# Reading a Minibinder Interface on a LAGLIDADG Homing Endonuclease Domain

The target was a homing endonuclease LAGLIDADG domain-containing protein from a prokaryotic dsDNA virus; proteins of this family typically cut DNA at specific sites. The binder was a 75-residue helical minibinder. Every structure and every verdict on binding below was computed, and nothing was measured in a laboratory.

Target sequence: MFTKEQLEGIIVALANPEISIEKDDKQSIGYRIRLRIHFRAMNEDFILILKETLEEHGIDTYYRNREKETRPYPLLRITKVDNMFNLLKLIPKNLEWNRNFSSFLEVLTIVSNKHHLVQKGFDRIVEIKEEASGWRWCRWEIKKDLY

Starting binder: MSELERFFSPEVVERARKLLEKIKKYFEENKGFDIPNDPMKLYYLLSAIVAGKKDDKEFLKLLFGEEKTEEILKQ

This is the structural model for those sequences.
Amino acid sequence: MFTKEQLEGIIVALANPEISIEKDDKQSIGYRIRLRIHFRAMNEDFILILKETLEEHGIDTYYRNREKETRPYPLLRITKVDNMFNLLKLIPKNLEWNRNFSSFLEVLTIVSNKHHLVQKGFDRIVEIKEEASGWRWCRWEIKKDLY
Amino acid sequence: MSELERFFSPEVVERARKLLEKIKKYFEENKGFDIPNDPMKLYYLLSAIVAGKKDDKEFLKLLFGEEKTEEILKQ
């Protein structure tokens, strides 16, 4: 089990939030929002100890021992809104360079309140993704074409 | 740097800085290792490990593996 201090460092340094905008004709706005937080490591023991530590803090995670053929490394995935909120509560407040997490928290709040189902909320999420262009997980242009 | 001293003692920050230099030197020669691109995130992680005072070598072994950790620490 990691200590609380170690866990906070792991979340700050290694948590990878992902915002995907996917075309979905069943949505009135034409798109759905998929939120994920990933932890990736080369060492399976690291990932399993992290999973146990997160569970002790009330955060359930999905474990995969292999992400995909071209990235055959273990990962943890968080997809449930409550688990994401609980994870973000563990990040120390007052970190000025923590803009990626505060931006993700705003998106998570919009989605949890279902405000992404109307144009104003959806547009705000797009705005946030465009500001966070360094987030290499942004796929809204390419994934739209694939669906 | 001065921002990390808001969260950690100067002693912790200095020890973490030395570890950061060793890690960066090792991975300059080994591109493709999946660590944070943001040096402040890595520096924060290392400071948190040092401040935890418990098995920081063992933590690094979990993060990088035993062989790489030994090579990093020998520098």
């Amino acid at each position: 089990m990691f200590t609380k201090e170690q866990l906070e460092g792991i979340i700050v340094a290694l948590a990878n939030p992902e915002i995907s905008i996917e075309k979905d004709d069943k949505q009135s706005i034409g798109y759905r929002i998929r939120l994920r937080i990933h932890f990736r490591a080369m060492n399976e023991d690291f990932i399993l100890i992290l999973k146990e530590t997160l569970e002790e803090h009330g955060i359930d995670t999905y474990y995969r021992n292999r992400e995909k053929e071209t990235r055959p490394y273990p990962l943890l995935r968080i997809t449930k809104v409550d688990n994401m909120f609980n994870l973000l509560k563990l990040i120390p407040k007052n970190l000025e360079w923590n803009r990626n997490f505060s931006s993700f928290l705003e998106v998570l709040t919009i989605v949890s309140n279902k405000h992404h189902l109307v144009q104003k909320g959806f547009d705000r999420i797009v705005e946030i993704k465009e500001e966070a262009s360094g987030w290499r997980w942004c796929r809204w242009e390419i994934k739209k074409d694939l669906y | 740097m001065s921002e990390l001293e808001r969260f950690f003692s100067p002693e912790v920050v200095e020890r973490a800085r030395k570890l950061l230099e060793k890690i960066k030197k090792y991975f300059e020669e080994n591109k493709g290792f999946d660590i944070p691109n943001d040096p402040m995130k890595l520096y924060y992680l290392l400071s948190a490990i040092v401040a935890g005072k418990k098995d920081d070598k063992e933590f690094l072994k979990l993060l990088f593996g035993e062989e790489k950790t030994e090579e990093i620490l020998k520098q």

In the predicted complex, the starting binder laid helix 3 across a nonpolar patch of the target. The binder's Y44 packed against G9, V12, L95 and W97 of the target, and its neighbor L45 against G9, I10 and A13. Helix 4 added F59, L62 and L63, which gathered around the target's F2, I10, F46 and I49. Helix 1 reached the target's 94–97 loop through E3, R6 and F7. The loop before helix 3 supplied F33 on M42, P36 on A13 and L14, and D34 in a salt bridge with R71.

## The loop before helix 3, and its neighbors

The first mutant carried F to Y at position 33, in the loop. With this mutation in place, predicted binding was about the same as for the starting design, which remained the running best. Phenylalanine had packed on the target's M42, and tyrosine did too. The likely reason for the tie is that the aromatic ring, which both residues share, was enough to keep that contact.

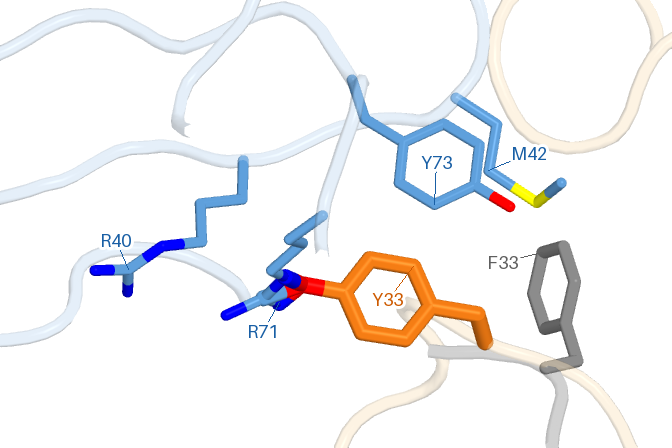
F to Y at position 33, with the old side chain in gray, the new one in orange and the target's R40, M42, R71 and Y73 in blue. Each close-up shows one of several predicted models, with close polar atoms joined by dashes; the description keeps to bonds found in a majority of the models.

The next mutant paired D to S at position 34, in the loop, with Y to W at position 44, on helix 3. The interface was predicted to bind worse, so the running best stayed put. D34 had paired with the target's R71, and serine has no charge with which to do that. Y44 had sat among G9, V12, L95 and W97, where tryptophan is a bulkier fit. The predicted complex was too uncertain to show new contacts, and the two mutations cannot be separated.

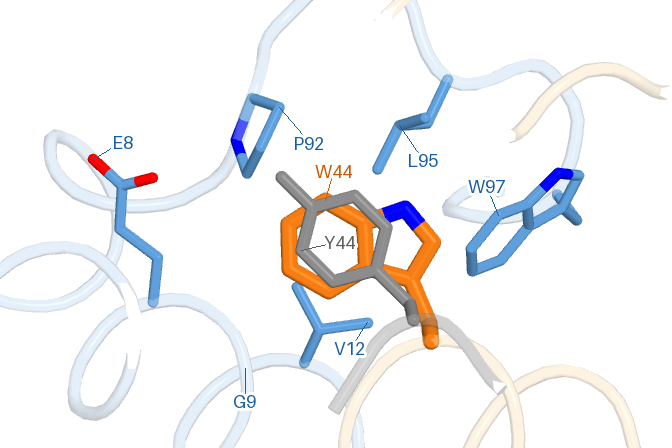
Y to W at position 44, shown with the target's E8, G9, V12, P92, L95 and W97.

Then came P to I at position 36, in the same loop. This mutant was expected to show stronger binding than the running best, and it was carried forward. The binder shifted in its predicted pose. Position 36 kept L14 but lost A13, while neighboring I35 now packed on the target's A41 and M42, and K41 on W137. F7 and Y44 both let go of L95. The gain probably came from the added nonpolar contact around the loop rather than from position 36 alone.

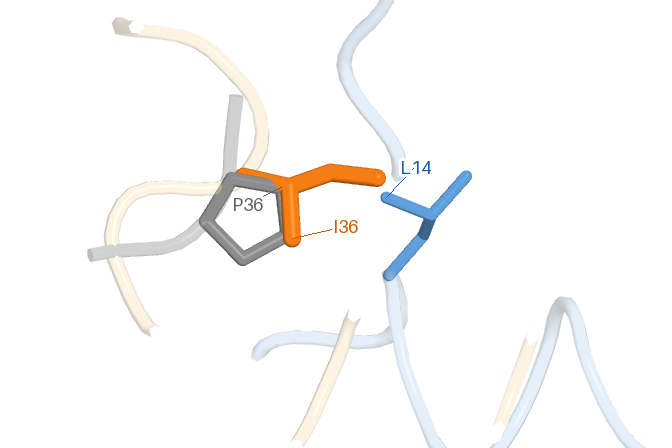
P to I at position 36, shown with the target's L14.

The following mutant joined D to E at position 34 with K to W at position 41, on helix 3. The model expected binding to weaken greatly, and the mutant was set aside. After the earlier shift, D34 only grazed the target's Y73, while K41 packed on A13 and W137. The new complex was not predicted clearly enough to read. Tryptophan's bulk may have been hard to fit, but the glutamate arrived with it, so the blame stays shared.

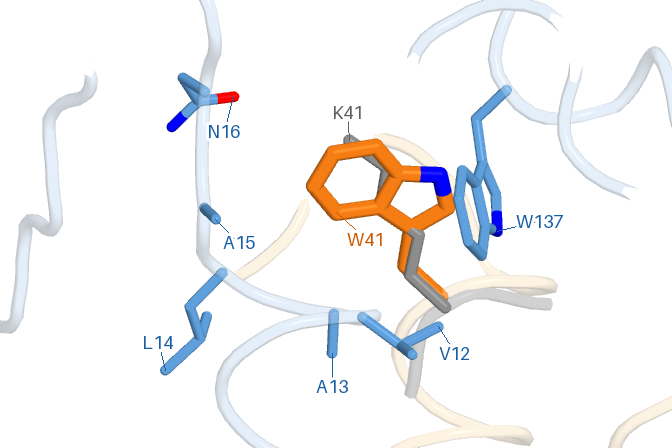
K to W at position 41, shown with the target's V12, A13, L14, A15, N16 and W137.

## Helix 2 and the outer helices

Attention moved to helix 2, with F to M at position 27. With it in place, predicted binding was stronger than for the running best, and the mutation was kept. Neither side chain held a steady contact with the target. The only recorded change was that the binder's F7 now also packed on the target's N94, which is too little to explain the gain.

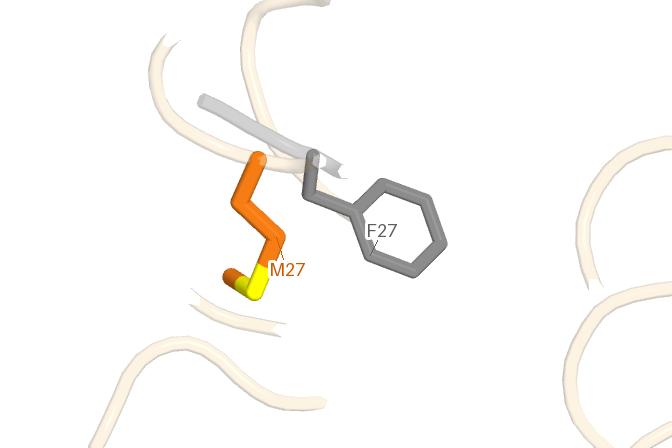
F to M at position 27, where no target residue lies close enough to be drawn.

The next mutant combined I to M at position 36 with Y to F at position 43, on helix 3. It was expected to show far weaker binding than the running best, and was dropped. Methionine still packed on the target's L14, but phenylalanine lost the contact that Y43 had made with Y147. The pose also shifted, costing R6 its contact with W97, F7 its contact with N94 and F33 its contact with M42. That broad loss probably explains the drop, though not which mutation caused it.

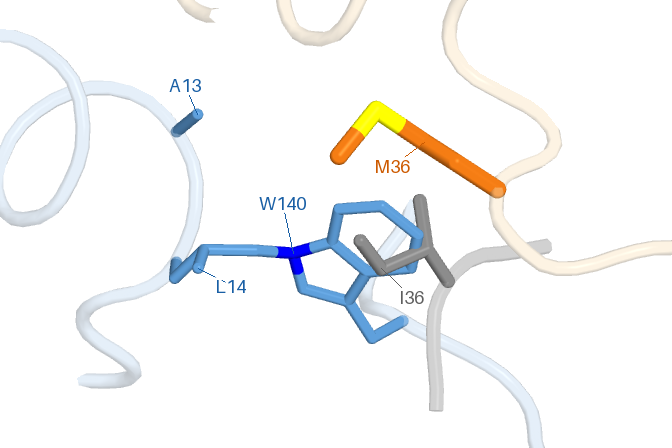
I to M at position 36, shown with the target's A13, L14 and W140.

Another mutant changed both ends of the binder's footprint: R to E at position 6, on helix 1, and L to S at position 62, on helix 4. The prediction was that binding would weaken by a large margin, so the running best stood. R6 had packed on W97, while L62 had packed on F2, F46 and I49, with its backbone hydrogen-bonded to N43. No trustworthy pose emerged for the mutant. Small, polar serine is a poor replacement among those nonpolar residues, but the charge reversal at position 6 may have contributed.

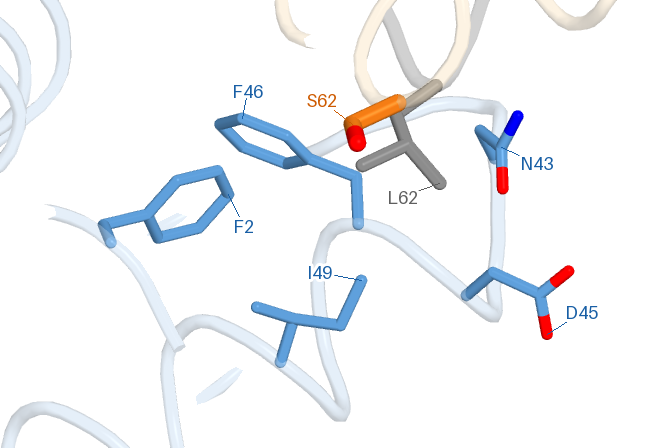
L to S at position 62, shown with the target's F2, N43, D45, F46 and I49.

## Helix 3 and the loop that follows it

Next came A to S at position 48, on helix 3, together with K to T at position 54, in the loop beyond. The interface was predicted to bind better, and both mutations were carried forward. A48 had only brushed the target's E5, Q6 and G9; the serine side chain hydrogen-bonded to the backbone of E5. T54 kept the contact with T3 and added Q6. The pose moved as well: R6 exchanged W97 for a salt bridge with E96, F7 turned from K93 and N94 to P92, and E3 came near E96, a pairing of like charges. The new polar contacts plausibly helped, but the two mutations were not tested apart.

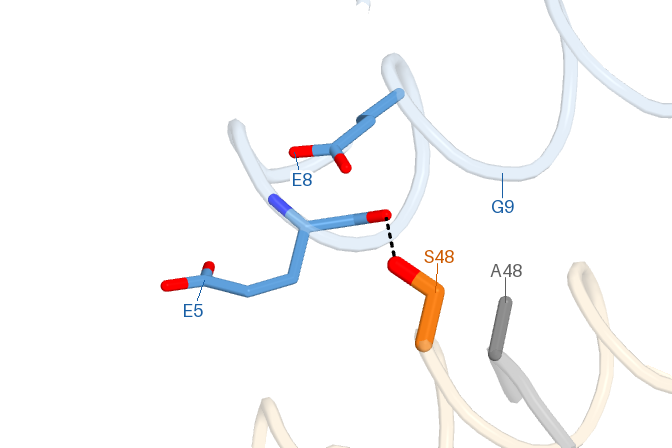
A to S at position 48, shown with the target's E5, E8 and G9.

Y to F at position 44 was then tried alone. With this mutation, binding was predicted to be weaker than for the running best, which was retained. Y44 had hydrogen-bonded to the target's E8 while packing on E8, V12 and W97. Phenylalanine packed on G9, V12, N94 and W97, but it has no hydroxyl, so the hydrogen bond vanished. That loss is the likeliest reason, although R6 also gave up its salt bridge with E96.

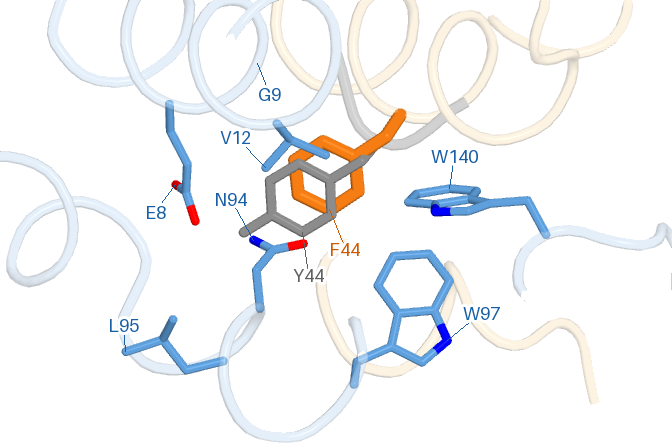
Y to F at position 44, shown with the target's E8, G9, V12, N94, L95, W97 and W140.

The same Y to F at position 44 returned with M to S at position 40, one turn earlier on helix 3. This mutant was expected to show weaker binding than the running best, and it went no further. The hydrogen bond to E8 was lost again. M40 had packed on the target's W97 and L146, whereas serine held no steady contact. Since Y to F had already been unfavorable alone, the result does not show how much M to S added.

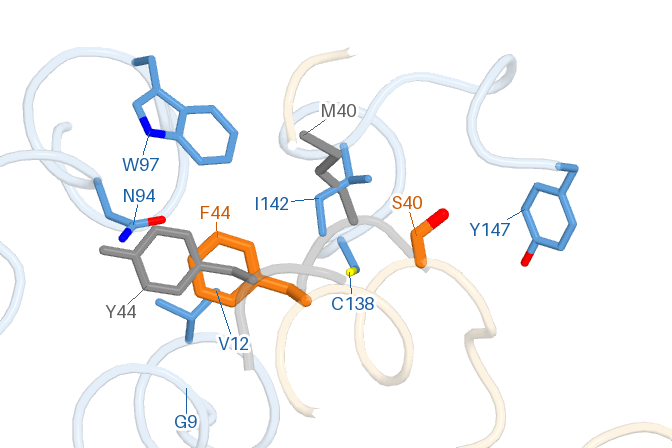
Y to F at position 44 with M to S at position 40, shown with the target's G9, V12, N94, W97, C138, I142 and Y147.

F to Y at position 33 was now repeated on the updated binder. The model expected binding to weaken, unlike the tie seen on the starting design. F33 no longer had a steady target contact, and tyrosine regained M42. Yet the pose shifted, and E3 lost its packing on W97 and R6 its salt bridge with E96. Those losses may have outweighed the gain, but the contacts do not settle it.

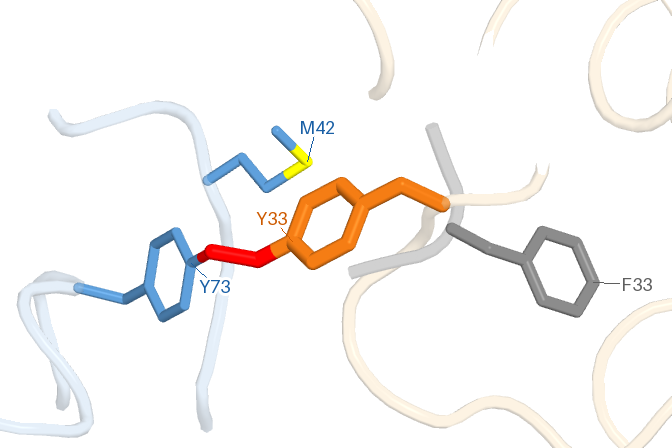
F to Y at position 33 on the updated binder, shown with the target's M42 and Y73.

The two aromatic changes were next combined: F to Y at position 33 and Y to F at position 44. The interface was predicted to bind far worse, and the running best held. Y33 again packed on M42, but F44 lost the hydrogen bond to E8 and the contact with W97. R6 also lost its salt bridge. Each mutation had been unfavorable alone on this binder, so a larger combined penalty is unsurprising.

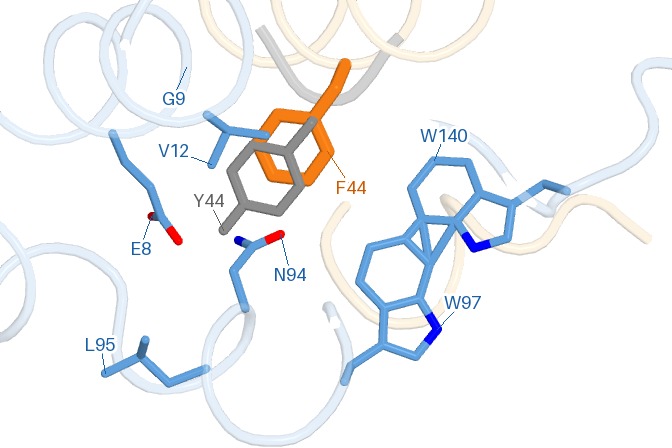
Y to F at position 44, from the double mutant, shown with the target's E8, G9, V12, N94, L95, W97 and W140.

Another double mutant set R to E at position 6 beside S to A at position 48. With both in place, predicted binding was weaker than for the running best. Glutamate could not form the salt bridge R6 had made with the negatively charged E96, and alanine could not make serine's hydrogen bond to the backbone of E5. Either loss could have mattered, and the pairing hides their shares.

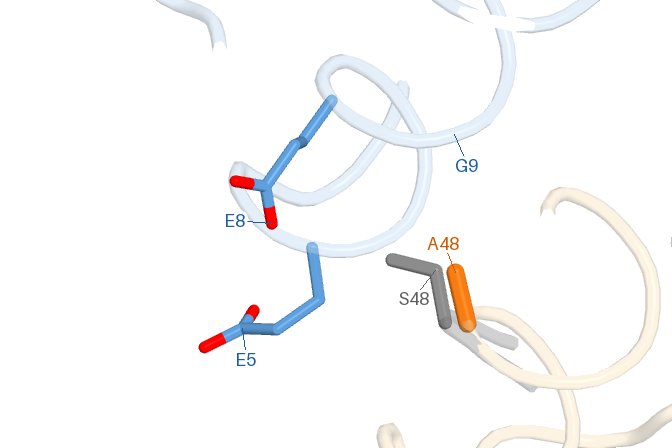
S to A at position 48, shown with the target's E5, E8 and G9.

L to T at position 45, on helix 3, was tested alone. It was expected to show far weaker binding, and was not kept. L45 had packed on the target's G9, I10 and A13. Threonine is smaller and more polar, which probably suits this nonpolar patch poorly. The predicted pose was too unsure to show what replaced those contacts.

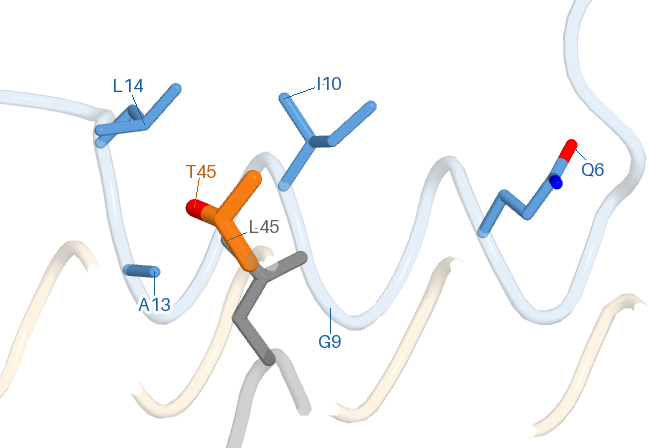
L to T at position 45, shown with the target's Q6, G9, I10, A13 and L14.

Next door, Y to L at position 44 was also made alone. Predicted binding fell sharply, leaving the running best unchanged. Leucine is nonpolar, but it has neither tyrosine's aromatic ring nor its hydroxyl, so it could not replace the hydrogen bond to E8. No reliable pose was available for reading its own contacts.

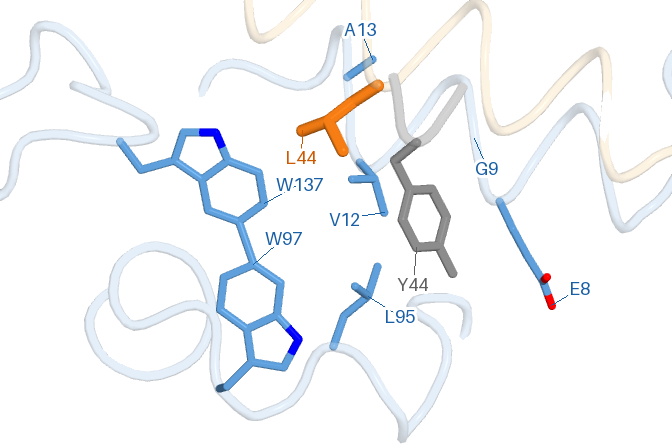
Y to L at position 44, shown with the target's E8, G9, V12, A13, L95, W97 and W137.

## The end of helix 3, and helix 5

The last mutant combined I to V at position 49, near the end of helix 3, with K to R at position 68, on helix 5. With both in place, binding was predicted to be stronger than for the running best, and they were carried forward. V49 only skimmed the target's Q6, while R68 packed on M42 as K68 had. Elsewhere, Y44 regained G9 and T54 now hydrogen-bonded to Q6, but R6 lost its salt bridge with E96. These mixed changes do not clearly explain the gain, or show which mutation mattered.

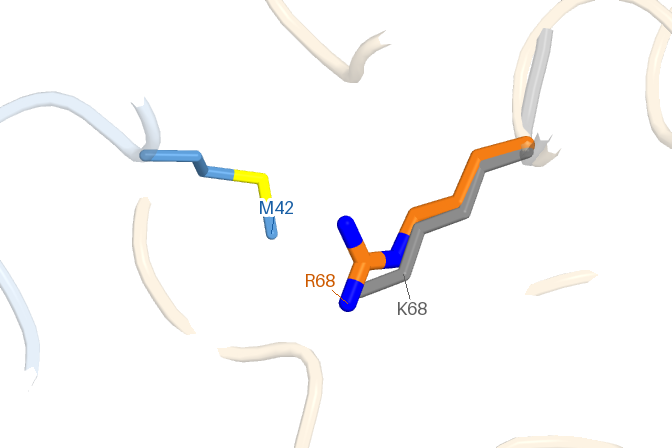
K to R at position 68, shown with the target's M42.

## The finished binder

That mutant was the best overall, and its predicted binding was far stronger than the starting design's. It differed from the start by P36I, F27M, A48S, K54T, I49V and K68R.

Final binder: MSELERFFSPEVVERARKLLEKIKKYMEENKGFDIINDPMKLYYLLSSVVAGKTDDKEFLKLLFGEERTEEILKQ

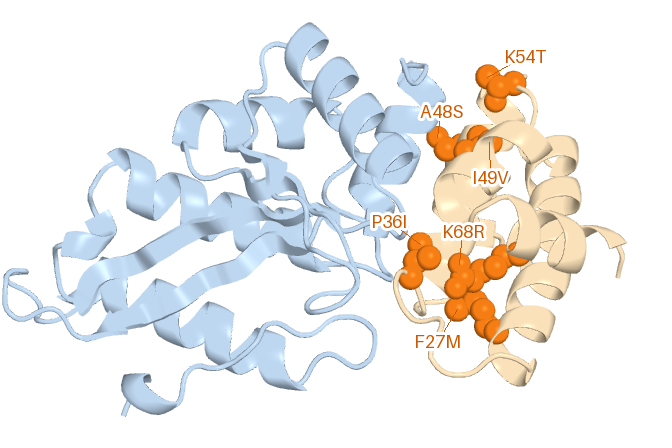
The whole final complex, with the target in pale blue, the binder in pale orange and the side chains that differ from the start as orange spheres.

## What this target wants from a binder

The predictions favor a helix 3 that offers both nonpolar surface and a few well-placed polar groups. Position 44 is the clearest lesson: tyrosine packs beside the target's V12 and W97 and hydrogen-bonds to E8. Phenylalanine and leucine were each unfavorable alone, and tryptophan fared no better in company. Position 45 favors leucine over threonine against G9, I10 and A13. Position 48 favors serine, which reaches the backbone of E5; alanine looked worse in both comparisons, though another mutation was always present.

Around the loop, isoleucine at position 36 was favored over proline. Methionine there failed only alongside Y43F, so it remains unresolved. Phenylalanine is the safer choice at position 33, since tyrosine tied once and later lost ground. Nearby, I35 offers nonpolar contact to the target's A41 and M42.

On helix 4, F59, L62 and L63 suggest a need for large nonpolar side chains around F2 and F46. Serine at 62 did poorly, but only together with R6E. That acidic change at position 6 was unfavorable in both of its pairings, so adding negative charge near E96 looks unwise, if unproven. The gain from F27M, with no target contact to explain it, is a reminder that a contact list does not capture everything the predictions respond to.